The target is a DUF2442 domain-containing protein from Tannerella.

Target sequence, possibly a single domain: MEKIKEVWFADGRIFVRTDQGRVHSRPLEAFPRLKRATEEQRKAYTIEMRGQALRWKEMDEDIHISSFYEVAEPEPNNEVAMLFMRFPGLKVQDVAQHMGVDESLLEKYLYGIRKPSPKRMEQLRSALRVPEKAM

Starting nanobody, numbered sequentially along the chain: QVQLVESGGGLVQAGGSLRLSCAASGFTSGLLFIYWYRQAPGKEREWVAAIIANGPYTRYADSVKGRFTISRDNAKNTVYLQMNSLKPEDTAVYYCNVRILAGSGSFDDYWGQGTQVTVSA

Predicted complex (target, then binder):
């Protein structure tokens, strides 16, 4: 596994340089807690697992180097975002709690960085009491 | 700090057209939902149109479908409402509303001060 040597933030992305001389980046939407963080909080990481992971203790965020091999980019024009746009009173925290899922996962769906499975999407519609055809 | 300023309202005869603009400043990156609402005298504020940033997903109230078009120019940070085939029933103050996903599962909610549209018979 590549080992992380340097971390920086630019252009709405997190960048890493590795011991193999490679530069990887991911959109901050892939890591919603980090996207919300201040510049000071983003700098407060430690390199762990012998260079294979980053840890932000205060926000309880871990990023393994393998996350930088994922290629997904934000897609705001997605079905989950349409649901939240349609129902302006919805709060991400309340919906996540009702579904029994982590808030960060639901935020990834909203950004379109991750697509819910068909079962997860039905769970979401049920939680919002929206029939599939009304979408 | 996000601020929204509507413009383009005015007096127009029935059957006419207007284009409303909502100029935005202070936007940060994020998921943005953009809405137009309107409020006629003595009535509750009602939703008119919505767009997710960068389209193509738009939605319209039944009363304006086919007559109104919402659009966004990201380079100018401006949202438009093109209103065609206007009717006296469209007379209202029109408000721009932006919701942006920000902290802990909350959307920050921003409103403009509104622009008056008056449609004469």
């Amino acid at each position: 596994m590549e080992k992380i040597k340097e971390v920086w933030f630019a252009d709405g992305r997190i960048f890493v340089r590795t011991d193999q001389g490679r530069v990887h980046s991911r959109p901050l939407e892939a890591f919603p807690r980090l996207k919300r963080a201040t510049e000071e909080q983003r700098k407060a990481y430690t390199i762990e697992m012998r260079g294979q992971a980053l840890r932000w203790k205060e926000m309880d965020e871990d990023i393994h180097i393998s996350s930088f091999y994922e290629v997904a980019e934000p897609e705001p024009n997605n079905e989950v975002a349409m649901l939240f746009m349609r129902f302006p009173g919805l709060k991400v925290q309340d919906v996540a709690q009702h579904m029994g899922v982590d808030e960060s996962l639901l935020e990834k769906y909203l950004y379109g960085i991750r697509k819910p499975s068909p079962k997860r999407m039905e769970q979401l519609r049920s939680a919002l009491r929206v029939p599939e055809k009304a979408m | 700090q996000v601020q929204l300023v509507e413009s383009g309202g005015g007096l127009v005869q029935a059957g006419g057209s207007l284009r409303l603009s909502c100029a935005a400043s202070g936007f940060t990156s994020g998921l943005l939902f953009i809405y137009w609402y309107r409020q006629a005298p003595g009535k509750e504020r009602e939703w008119v149109a919505a767009i997710i940033a960068n389209g193509p997903y738009t939605r319209y109230a039944d009363s304006v479908k086919g007559r109104f078009t919402i659009s966004r120019d990201n380079a100018k940070n401006t949202v438009y409402l093109q209103m065609n085939s206007l009717k006296p029933e469209d007379t209202a103050v029109y408000y721009c509303n932006v919701r942006i996903l920000a902290g802990s599962g909350s959307f920050d909610d921003y409103w403009g001060q509104g622009t008056q549209v008056t449609v004469s018979a």

All structures and outcomes here are computed rather than measured, so read each effect on binding as a prediction.

## Trial 1: G105

With G to S at position 105, in CDR3, predicted binding improves over the starting design, the initial reference. The glycine backbone hydrogen bonds to target E103 and to the backbone of target V92. Serine bonds only to E103, while binder L101 gains packing against V92. A small hydroxyl plausibly suits the neighboring carboxylate. The mutation is kept, and this design becomes the reference.

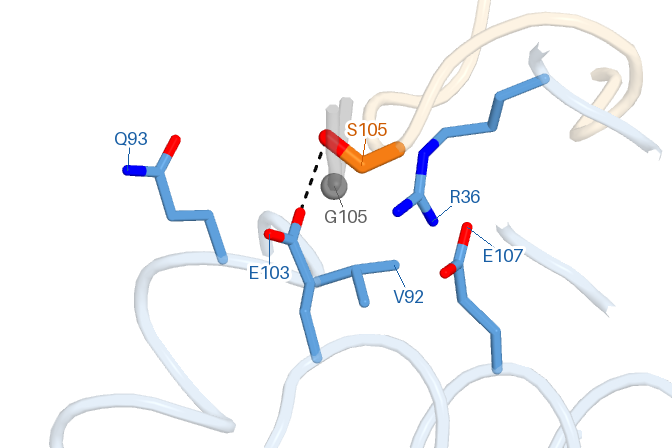
G to S at position 105, with the old residue gray, the new one orange, and target R36, V92, Q93, E103 and E107 blue. Only one of the repeated predictions is pictured each time, with dashes for its possible hydrogen bonds; the discussion ignores those that don't recur across predictions.

## Trial 2: A102

Assessed A to S at position 102; the binder is predicted to perform like the reference. This CDR3 alanine only grazes target K35 and Y111, and serine only grazes target R36. Elsewhere, binder Y57 picks up target N78 and binder L101 loses target V92. The hydroxyl appears to find no useful partner, and alanine stays.

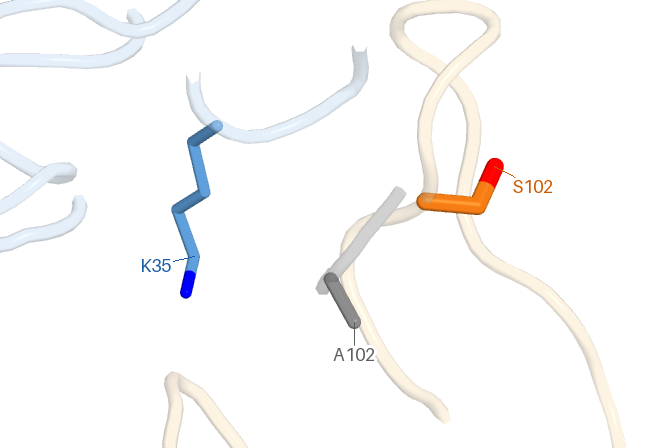
A to S at position 102, beside target K35.

## Trial 3: R59

What R to Y at position 59 does to modeled binding is weaken it. The CDR2 arginine lies against target M85 and R86, despite sharing R86's positive charge. Tyrosine removes that repulsion, keeps both contacts and adds target M82. However, binder Y35 loses target P88, and binder I52 loses M82. Those losses may outweigh the local gain. Arginine stays.

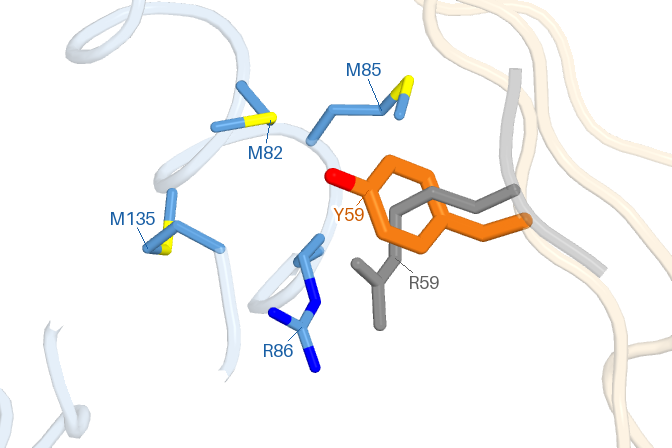
R to Y at position 59, with target M82, M85, R86 and M135.

## Trial 4: L101

The binder is altered by L to D at position 101, and its predicted grip loosens sharply. In the reference, this CDR3 leucine rests on target V92, L110 and Y111. The aspartate variant has no reliable bound arrangement, so its contacts are unknown. Burying a carboxylate against that hydrophobic patch is probably costly, and the mutation is dropped.

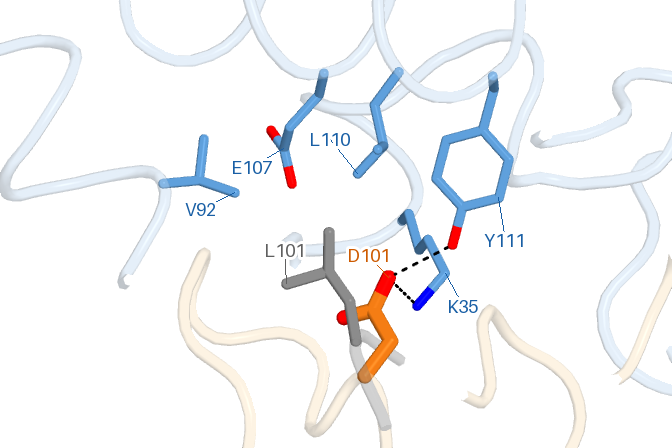
L to D at position 101, with target K35, V92, E107, L110 and Y111.

## Trial 5: F33

With F to Y at position 33, predicted binding suffers badly. The CDR1 phenylalanine sits against A81, F84 and M85 on a target helix. The tyrosine variant cannot be placed with confidence. Its added hydroxyl may lack both room and a polar partner on this nonpolar surface. Phenylalanine stays.

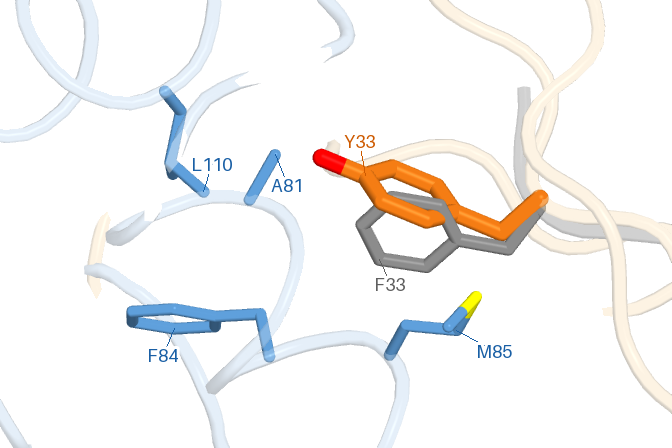
F to Y at position 33, laid onto the reference pose, with target A81, F84, M85 and L110.

## Trial 6: S104

Assessed S to K at position 104; computed binding is about level with the reference. Both residues at this CDR3 site merely brush target R36 and E107, and lysine forms no salt bridge. Binder F107 picks up packing on target V92, a contact also seen in the starting design, without evident benefit. The mutation is not kept.

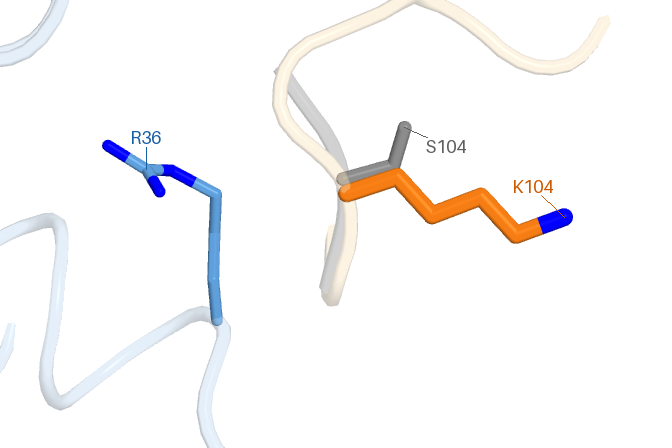
S to K at position 104, beside target R36.

## Trial 7: F33

What F to L at position 33 does to predicted binding is weaken it greatly. Phenylalanine covers target A81, F84 and M85, whereas leucine yields no trustworthy complex. Leucine is still nonpolar, which suggests that the ring's size and flat shape matter too. The reference stands.

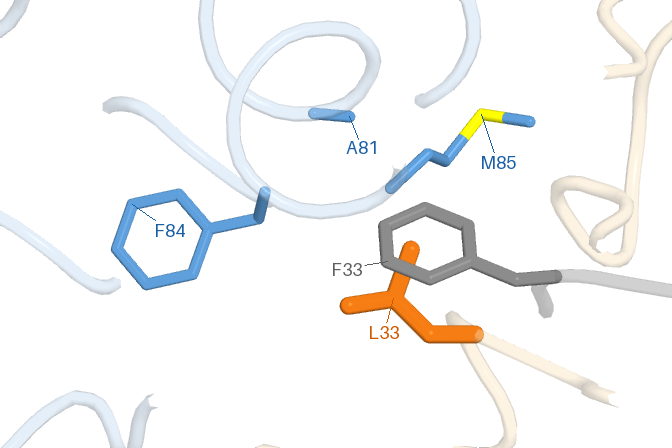
F to L at position 33, with target A81, F84 and M85.

## Trial 8: F33

The binder takes F to I at position 33, and its modeled grip is much looser. Again there is no dependable pose to compare with phenylalanine's packing on target A81, F84 and M85. Together, tyrosine, leucine and isoleucine point to a closely fitted site that prefers an unsubstituted aromatic ring. Phenylalanine is retained.

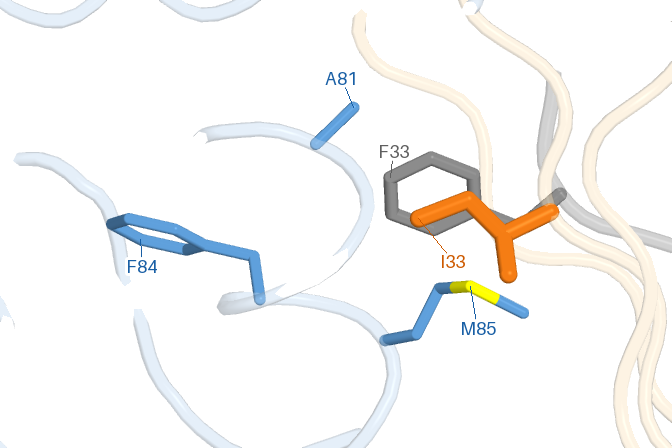
F to I at position 33, with target A81, F84 and M85.

## Trial 9: S105

With S to D at position 105, predicted binding suffers. Serine's hydrogen bond to target E103 gives way to two negative charges close together. The lost bond and added repulsion likely explain the decline, and serine stays.

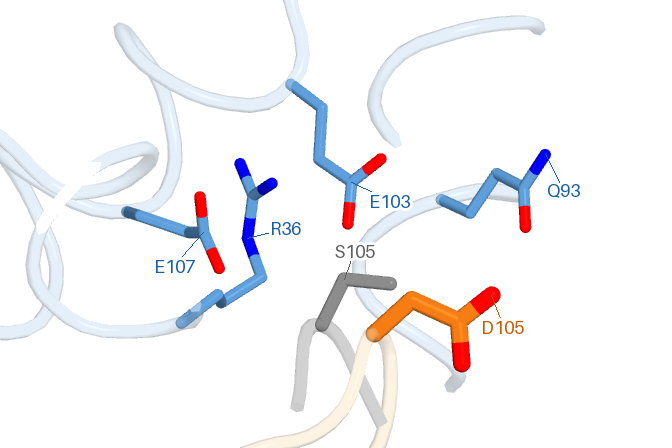
S to D at position 105, with target R36, Q93, E103 and E107.

## Trial 10: S105

Assessed S to N at position 105; the binder is expected to roughly match the reference. Asparagine preserves the hydrogen bond to target E103 and leans on target R36, while binder Y57 gains target N78. Set beside aspartate, this suggests that a neutral hydrogen-bond donor suits the site. The extra packing brings no clear advantage, so serine remains.

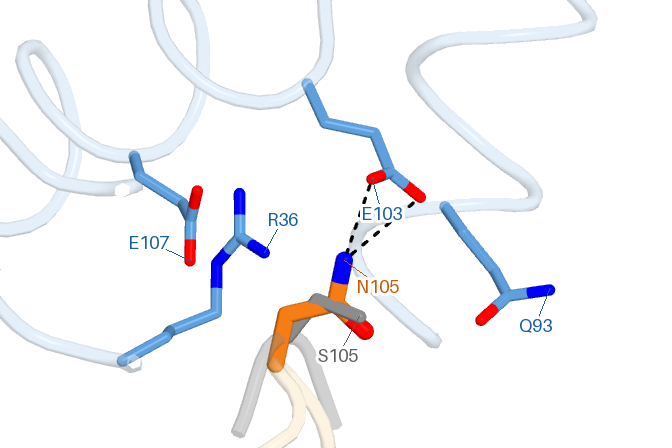
S to N at position 105, with target R36, Q93, E103 and E107.

## Trial 11: Y35

Changing Y to W at position 35 weakens predicted binding severely. The CDR1 tyrosine hydrogen bonds to the backbone of target M85 and lies against target M85 and P88. With tryptophan, the binder's placement is uncertain. The larger ring lacks the hydroxyl and probably cannot reproduce that bond in the available space. Tyrosine stays.

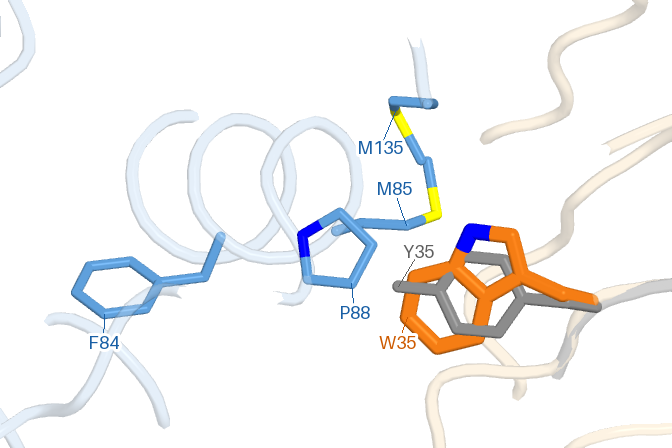
Y to W at position 35, laid onto the reference pose, with target F84, M85, P88 and M135.

## Trial 12: P56

The binder is altered by P to G at position 56, and its predicted grip tightens. The CDR2 proline presses on target N77, which glycine hardly reaches. At target V92, binder F107 gains packing as binder L101 loses it. These contacts do not readily explain the improvement, though a more flexible backbone may let CDR2 settle more comfortably. This design, which also carries S105, becomes the reference.

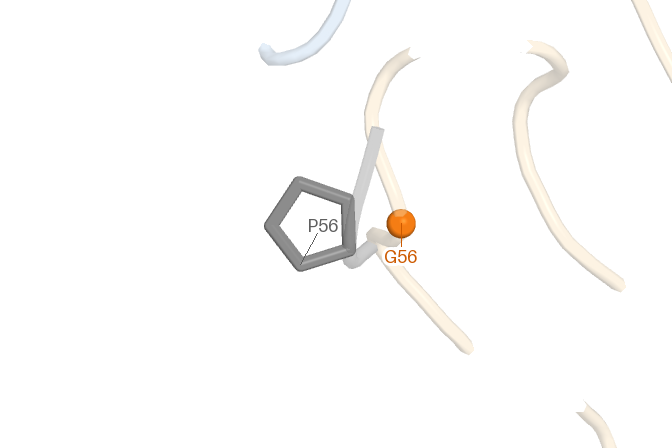
P to G at position 56, with the earlier binder laid onto the new pose.

## Trial 13: S29

With S to D at position 29, computed binding suffers heavily. The CDR1 serine makes only glancing contact with target K35 and R42. Aspartate might seem to complement those positive charges, yet the variant has no convincing docked structure. The contacts leave this loss unexplained, and serine stays.

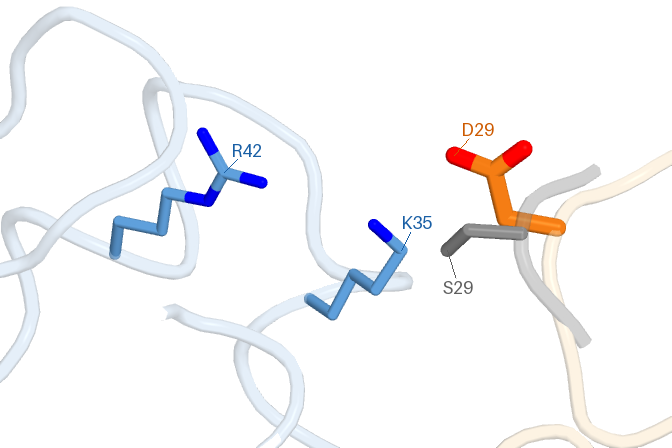
S to D at position 29, with target K35 and R42.

## Trial 14: A50

Assessed A to L at position 50; predicted binding falls far below the reference. The CDR2 alanine meets target M85, as do binder F33, Y35, Y57 and R59. No reliable complex emerges with leucine, whose bulk probably overfills this crowded space. Alanine is retained.

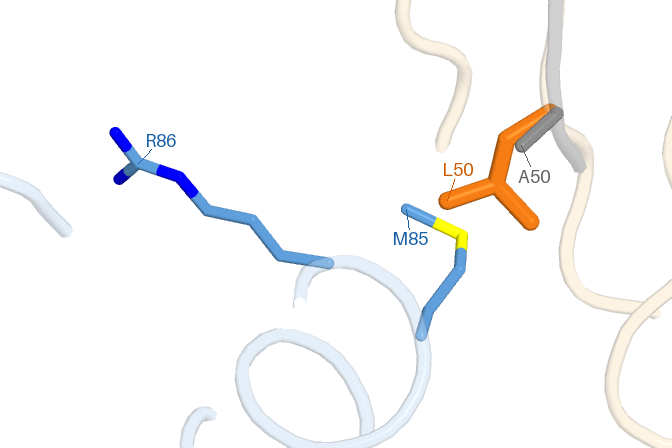
A to L at position 50, laid onto the reference pose, with target M85 and R86.

## Trial 15: Y57

What Y to M at position 57 does to expected binding is weaken it. Both CDR2 residues make a backbone hydrogen bond to target N77 and contact target M82, but methionine trades packing on target M85 for N77. Binder R59 gains M82, while binder F107 loses target V92. Reduced coverage of M85 and V92 may account for the decline. Tyrosine stays.

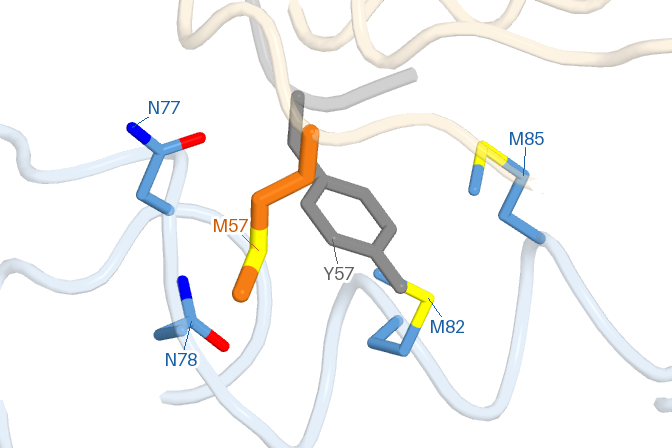
Y to M at position 57, with target N77, N78, M82 and M85.

## Trial 16: I100

The binder takes I to V at position 100, and its modeled grip stays much as it is. Neither residue at this CDR3 site contacts the target consistently, so trimming one carbon plausibly matters little. The reference is unchanged.

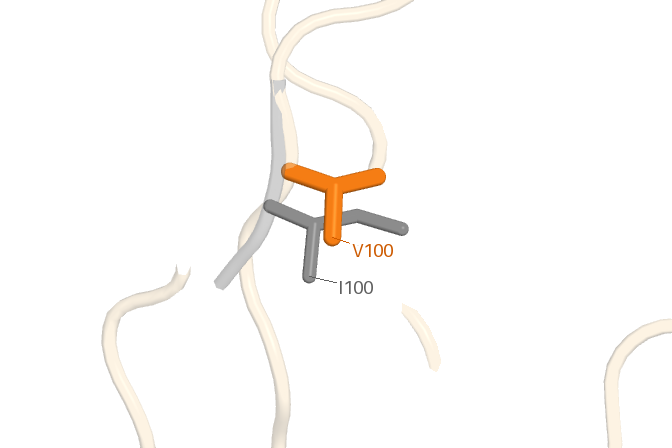
I to V at position 100, with no target residue near enough to draw.

## Trial 17: R99

With R to K at position 99, predicted binding is essentially unaffected. The CDR3 arginine rests on target P88 and hydrogen bonds to its backbone. Lysine keeps only the packing, which suggests that the bond contributes little. The mutation is not carried forward.

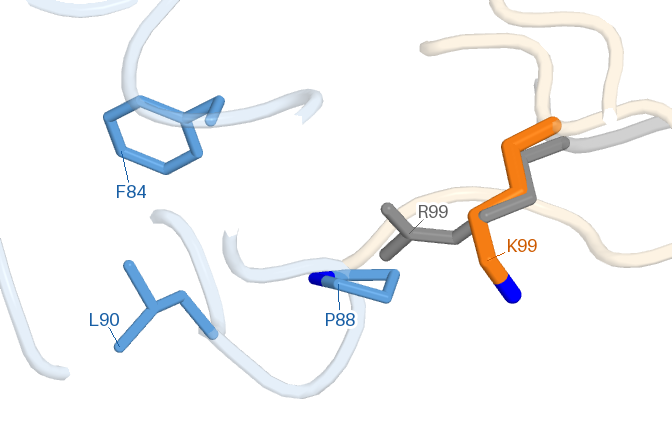
R to K at position 99, with target F84, P88 and L90.

## The resulting design

The best design combines G to S at position 105 with P to G at position 56. Its predicted binding is far better than the starting nanobody's, though confidence in the modeled interface is moderate.

Final sequence: QVQLVESGGGLVQAGGSLRLSCAASGFTSGLLFIYWYRQAPGKEREWVAAIIANGGYTRYADSVKGRFTISRDNAKNTVYLQMNSLKPEDTAVYYCNVRILAGSSSFDDYWGQGTQVTVSA

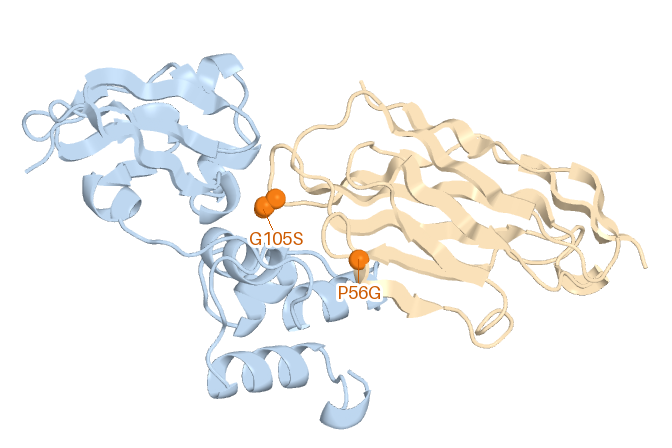
The final complex, with the target pale blue, the binder pale orange and the mutated residues as orange spheres.

## What this target wants

The predictions favor close nonpolar packing around target A81, M82, F84 and M85. On the binder, that means phenylalanine at 33, a hydrogen-bonding tyrosine at 35, a small alanine at 50 and tyrosine at 57, supported by I52. Arginine is preferred to tyrosine at 59, despite nearby target R86. Hydrophobic L101 and F107 extend the binder's coverage to target Y111 and V92.

The models also favor glycine over proline at binder position 56, and a neutral donor, serine or asparagine, at 105 facing target E103. Binder positions 99, 100, 102 and 104 tolerate the mutations tried without clear gain. The predictions argue against aspartate at 29, 101 or 105, extra bulk at 35 or 50, methionine at 57, and even conservative replacements for binder F33.